Designing a nanobody against prefoldin subunit 6

The starting design is a nanobody that lies across a helix and neighbouring strands of prefoldin subunit 6 from Saccharomycetales. All structures and binding effects here are computed, not measured in a laboratory.

Target: MSDVAAKYQSVQGELEELIIARQKLETQLQENKIVNDEFNDLNEDTPIYKLTGNVMLPIEQFEAKSNVEKRLEFIENEIKRCEENIKTKQDELDKLRGELMKMRGAN

Starting nanobody: QVQLVESGGALVQPGGSLRLSCAASGFTSPPTIPRWYRQAPGKEREWVAGMTTLVDILSYEDSVKGRFTISRDDARNTVYLQMNSLKPEDTAVYYCNVRTPRDYWGQGTQVTVSS

A model of the two together, with the target as the first chain:
């Protein structure tokens, strides 16, 4: 009987962690969207550079743009997975809540 | 309230150097896309340099490339423009800008390069 209550609390903690993770991913998504917009606004002829330590090295615009686009796609997919996991945990909590109510009504 | 304050503008001889600072306040996190613009008398404001701090990509207008360096100090929430080998055509009011979904601008600092 306390096993169901303990499980409920455990799943609730996991859900809270997923919600926090989703928010962090959403923040990363917005930051990368703004970077993508900045790159798309550059004149095609403008040289760009990657700062590595204290050294600037030339990098092609198409490479920088492609890297940001890949990051956007990855983050979007991670958000979708996180949302699926959130839904799964919500459904599990609903099931456990129903079990707890049955236990309180039995006796 | 978001605020950008430039400093470091001065009168300098050709070939000289200056370091401009842009202090940012009121942002919830350090600016991710700081930029420098300049406006010479009678001209439109023009982009000079930009940085995407998330991926450490720098960009410069052709006429300043190799002479100017954009940088930042996240601990002080400050963006810099190191200006070397200054020329009379660099004379302008220099503006700090931060790109978000809404652009924010400072009020500018005057740089004058003259013998």

Numbering is sequential along each chain, and residues are the nanobody's unless marked as the target's.

Along the helix, I33, T52, L54 and P101 cover a patch around target I34 and V35. R35 and R99 form salt bridges to target E38, and R99 also to target D41. In CDR2, V55, D56 and L58 make backbone hydrogen bonds with the strand at target Y49 to L51, while I57 nestles against target F39, I48 and I59. Each mutant is built on, and compared with, the best design so far, the incumbent.

Q: What happens to binding when the nanobody carries R35Y, T52I, S59A and R99Q?

A: Predicted binding deteriorates sharply, and no reliable placement emerges. Both arginines paired with target E38 become neutral. Losing that attraction is a plausible cause, though the CDR2 mutations cannot be judged separately.

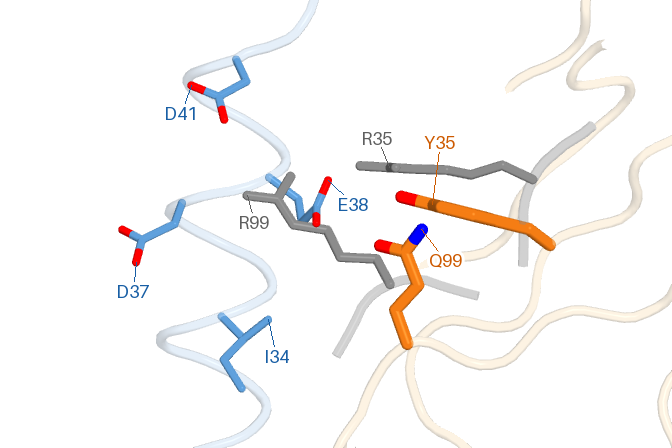
R99Q and R35Y beside target E38 and D41, with old side chains gray, new ones orange and target residues blue. These views use one predicted model apiece and draw its polar contacts as dashes; the text goes by what most predictions agree on, which may be fewer bonds.

Q: Do I33V, R35H, L54V and P101A raise, lower or preserve binding?

A: They lower it, by prediction. V33 keeps the old helix contacts, but H35 offers target E38 a hydrogen bond instead of a salt bridge. V54 retains only target V35, A101 leaves target I34, and R99 loses its packing. Shorter side chains seem to loosen the hold on the helix, despite new CDR2 contacts elsewhere.

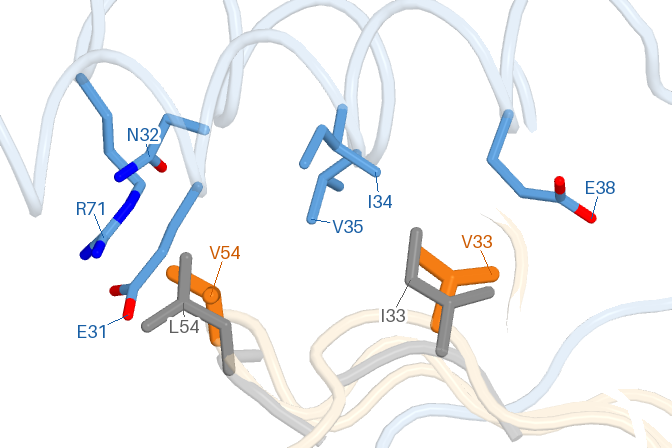
I33V and L54V with target E31, I34, V35 and E38.

Q: Is combining T52D, D56E, L58F and S59Y harmful or helpful?

A: Very harmful, apparently: the computed complex has no dependable arrangement. T52 lies against target V35, E38 and F39, so aspartate would bring negative charge beside an acid and nonpolar groups. The new aromatic rings may also crowd the strand.

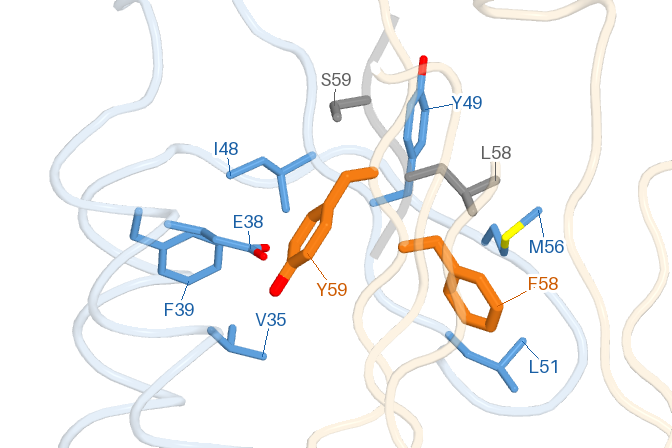
L58F and S59Y with target I48, Y49, L51 and M56.

Q: Is the I33F, T52W, V55S, I57S mutant a gain, a loss or neutral?

A: A large predicted loss, with no convincing fit. Big rings replace compact residues against the helix, while serines remove nonpolar bulk from around target F39. Either crowding or lost packing could be responsible.

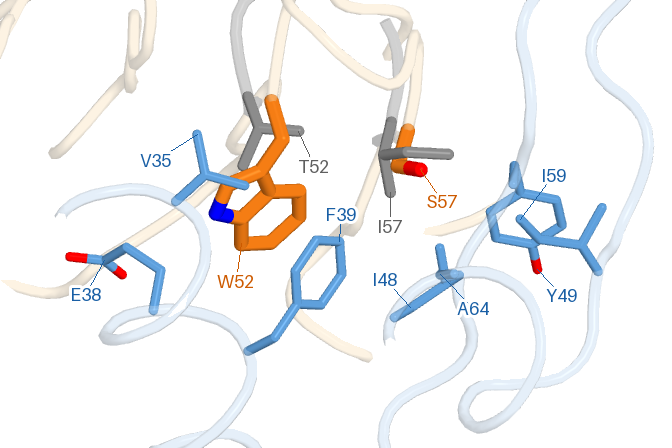
I57S and T52W with target V35, F39, I48 and I59.

Q: How does binding respond to L54R, I57W, S59I and P101I?

A: It is expected to deteriorate. R54 gains a salt bridge to target E31, W57 leaves target I59 and reaches target A64 and V68, and the nanobody's I59 meets target F39 and L42. However, I101 loses target I34, T52 and V55 lose target F39, and the backbone bond to target K50 disappears. Added bulk may displace CDR2.

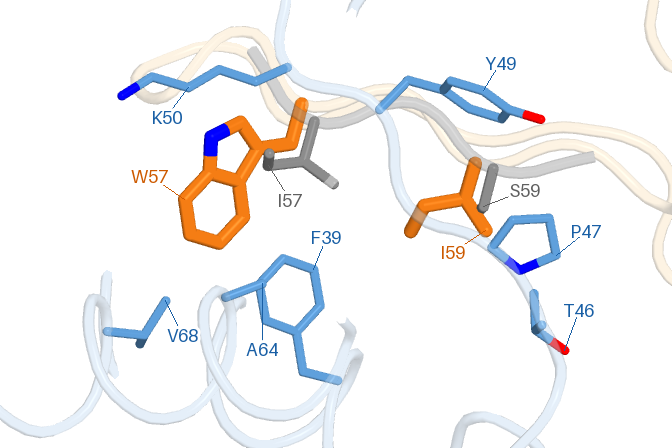
I57W and S59I with target F39, K50, A64 and V68.

Q: Is binding raised, lowered or preserved by I33V, R35N, L54F and I57V?

A: Greatly lowered in the prediction, which cannot place the nanobody securely. Asparagine cannot reproduce the salt bridge to target E38, and V57 may underfill the space by target F39 and I48.

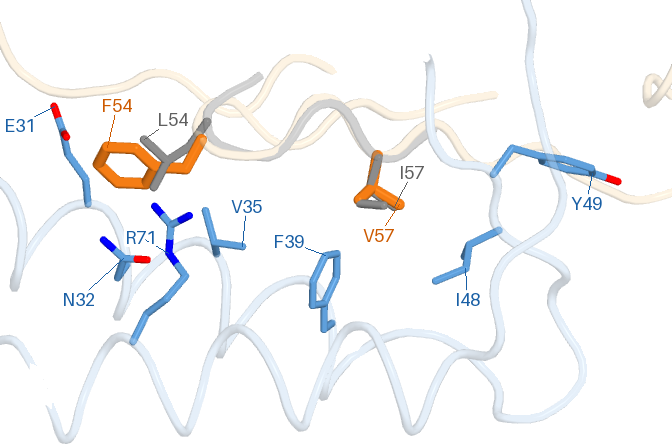
I57V and L54F, overlaid on the incumbent's pose, with target V35, F39 and I48.

Q: Do L54E, V55T and D56L harm or help?

A: They are predicted to harm badly, leaving the binding position uncertain. L54 rests against target E31, so glutamate there could be repelled. The other mutations fall on strand-bonding residues, and their effects are not isolated.

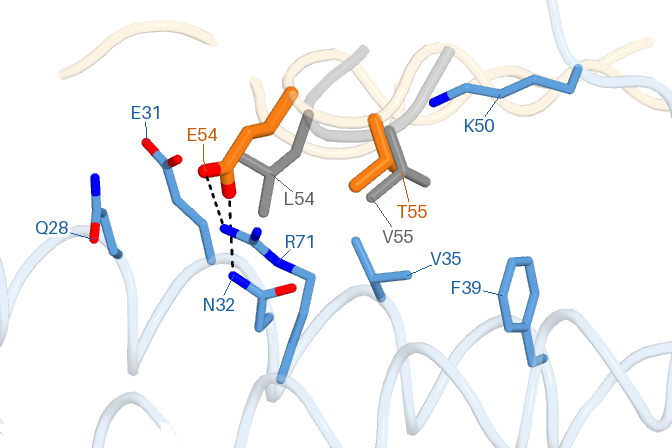
L54E and V55T with target E31, V35, F39 and K50.

Q: Gain, loss or neutral: which describes T32L, V55T and P101L?

A: A large predicted gain, and this mutant becomes the incumbent. T32 has no steady contact, whereas L32 lies against target E31 and I34. L101 keeps target I34 and adds target Q30. T55 gives up target F39 but retains the backbone bond to target K50. Wider coverage of the helix by the leucines is a reasonable explanation, although no mutation earns the credit alone.

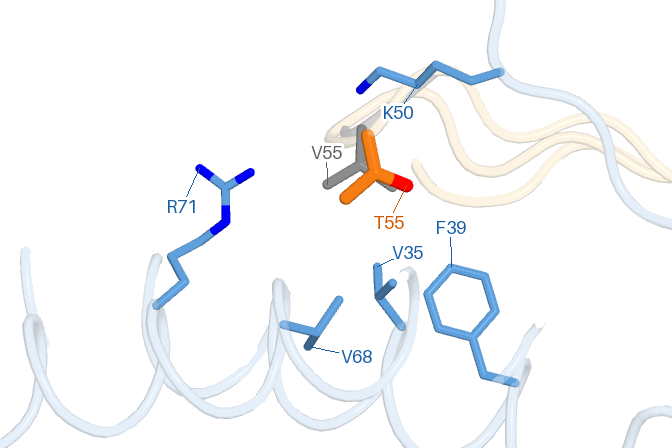
V55T with target V35, F39 and K50.

Q: What happens to binding with P34L, T52I, L54R and D56L?

A: Modelled binding improves, and all four mutations pass into the new incumbent. I52 keeps threonine's contacts with target V35 and F39, offering them a wholly nonpolar surface. R54 turns packing against target E31 into a salt bridge. L56 keeps the backbone bond to target L51 but loses the packing, and position 34 still makes no steady contact. T52I, L54R and D56L each appear in an earlier losing mutant, so a combination's result is no verdict on each member.

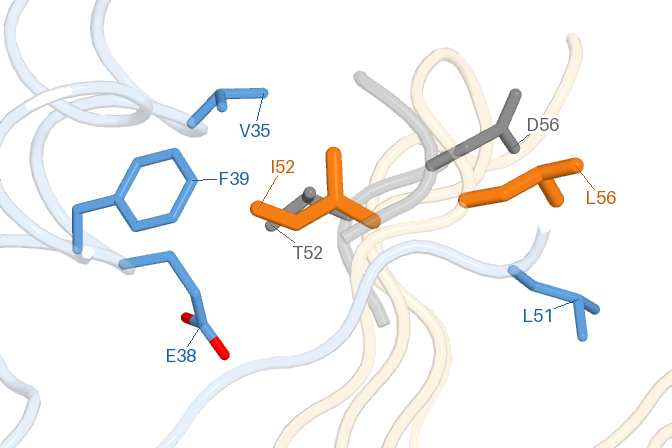
T52I and D56L with target V35, E38, F39 and L51.

Q: Do I33L, R54M, R99W and T100I raise, lower or preserve binding?

A: They lower predicted binding steeply, and no trustworthy arrangement remains. Methionine cannot form the salt bridge to target E31, while the other mutations reshape the surface facing target I34, where tryptophan may be too large.

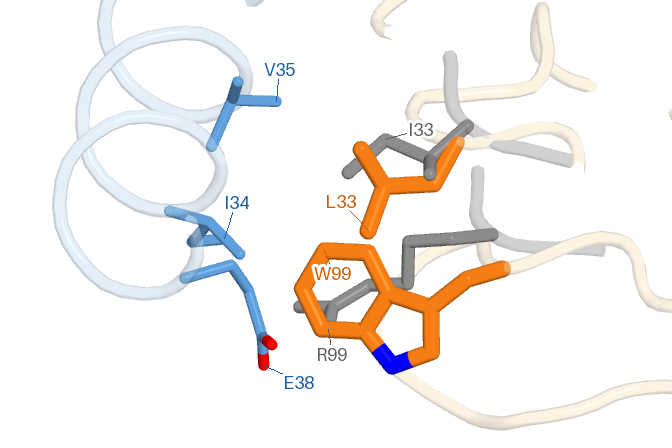
I33L and R99W with target I34, V35 and E38.

Q: Are L32V, I33V, I52R and R99M harmful or helpful?

A: Very harmful, the prediction suggests, with the placement unresolved. The valines shorten side chains covering target I34, which R99 also touches. Arginine at 52 probably suits the nonpolar target V35 and F39 poorly, even with target E38 nearby.

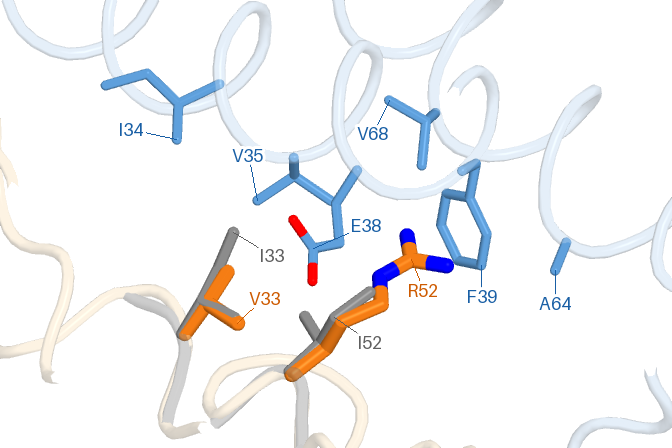
I52R and I33V, overlaid on the incumbent's pose, with target I34, V35, E38 and F39.

Q: Do I33H, L56I, I57W and L58W amount to a gain, a loss or neither?

A: A large computed loss, without a credible docking. Histidine brings polarity beside target I34. Adjacent tryptophans may overfill the spaces by target F39 and M56, straining the backbone pairing.

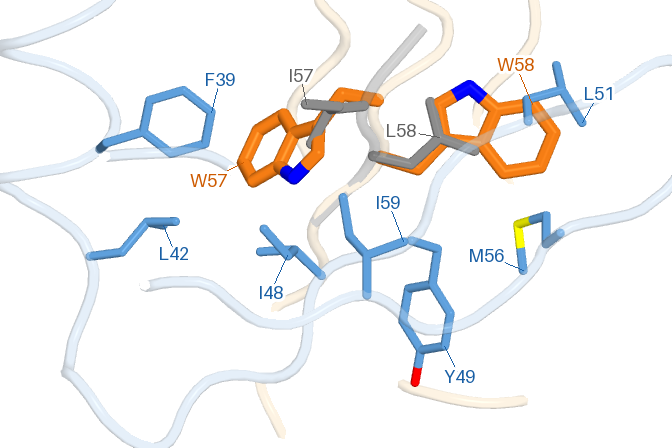
I57W and L58W, overlaid on the incumbent's pose, with target F39, I48, Y49 and M56.

Q: What becomes of binding with T53V, R102N and D103N?

A: It is predicted to stay about level, so the incumbent stands. None of these positions steadily touches the target before or after. Elsewhere, I52 shifts from target F39 to target E38, and R54 trades its salt bridge for a place near the like-charged target R71. The contacts do not explain why this costs so little.

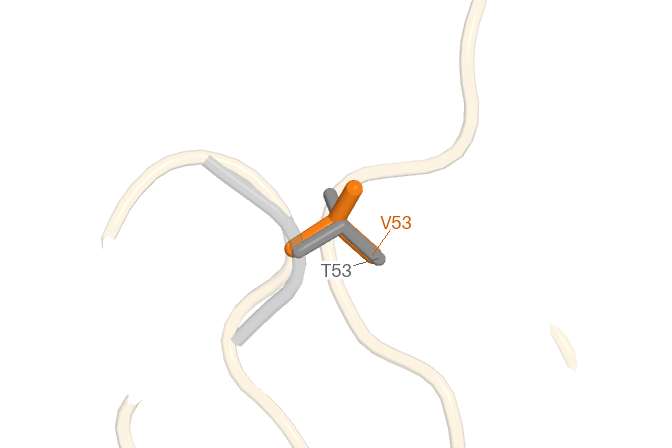
T53V, with no target residue close enough to draw.

Q: Is binding raised, lowered or preserved by I52M, T55R and T100V?

A: Lowered, as modelled. M52 exchanges target V35 for target E38, R55 keeps its backbone bond while reaching target N32 and V68, and position 100 still only grazes target I34. Meanwhile I57 loses target F39, K65 loses target P47 and L101 loses target Q30. The longer side chains may disturb more than they add.

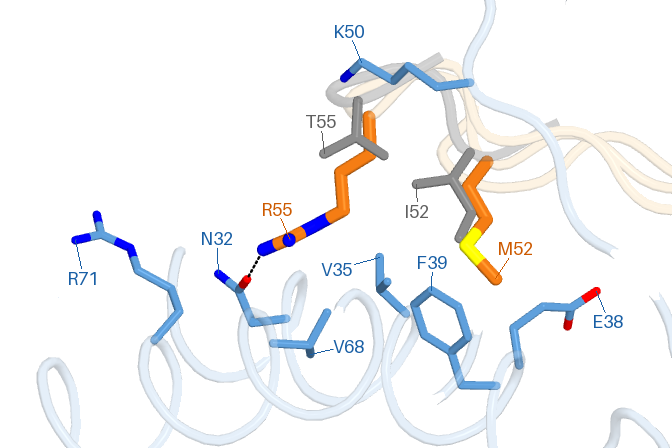
T55R and I52M with target N32, V35, F39 and V68.

Q: Do T55A, L58H, S59I and T100I harm or help?

A: They harm predicted binding severely. A55 loses the backbone bond to target K50, and W47, K65 and L101 shed contacts. Yet H58 keeps leucine's partners, I59 adds target I48, and position 100 stays marginal. Weaker strand pairing may contribute, but the contacts only partly explain so large a drop.

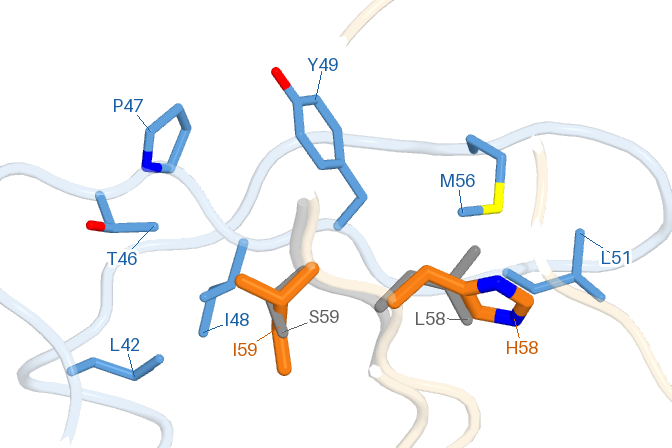
L58H and S59I with target L42, I48, Y49 and M56.

Q: Is the I52D, R54Y, T100E mutant a gain, a loss or neutral?

A: A large predicted loss, with no settled binding position. Aspartate replaces nonpolar packing against target V35 and F39, and tyrosine cannot pair charges with target E31. All three mutations make the nanobody more negative, which probably suits this acidic helix poorly.

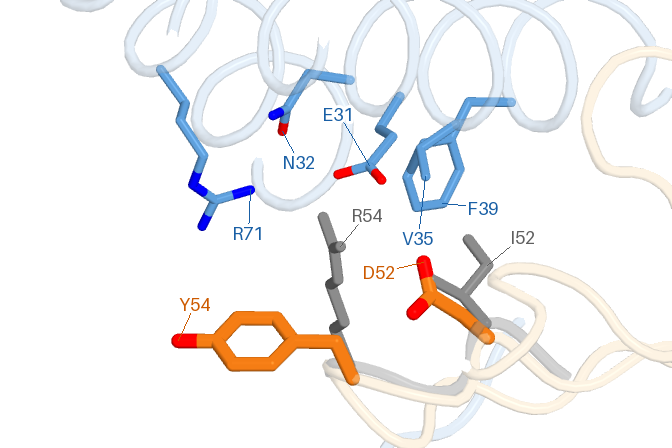
R54Y and I52D, overlaid on the incumbent's pose, with target E31, V35 and F39.

The best design overall carries T32L, P34L, T52I, L54R, V55T, D56L and P101L. It is predicted to bind far better than the start, and its interface is modelled with confidence.

Final nanobody: QVQLVESGGALVQPGGSLRLSCAASGFTSPPLILRWYRQAPGKEREWVAGMITRTLILSYEDSVKGRFTISRDDARNTVYLQMNSLKPEDTAVYYCNVRTLRDYWGQGTQVTVSS

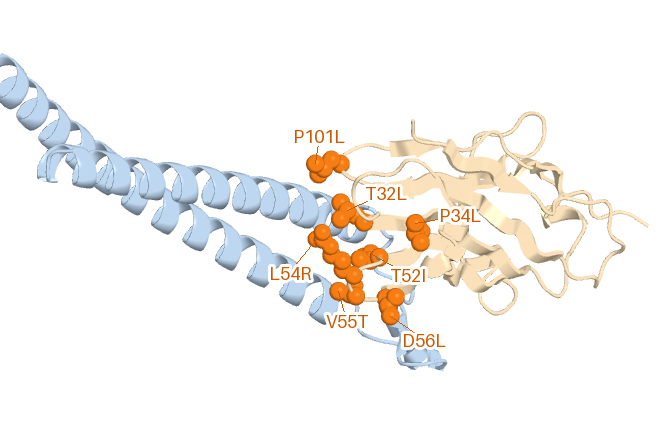
The whole final complex, target pale blue and nanobody pale orange, with side chains that differ from the start as orange spheres.

Against this target, the predictions favor medium-sized nonpolar side chains along the helix: L32, I33, I52 and L101 cover its face from target Q30 to F39. Arginines at 35 and 54 complement target E38 and E31, although the latter bridge seems dispensable, and R99 rests on target I34. Along the strand, they favor intact backbone bonds from positions 55, 56 and 58, with I57 against target F39, I48 and I59, and L58 and Y60 against target M56.

Because the mutations come in groups, the cautions are inferences. The predictions disfavor replacing R35 or R99, charge or extra bulk at 52, acids facing the helix, tryptophan or a smaller residue at 57, and new contacts bought at the cost of strand pairing.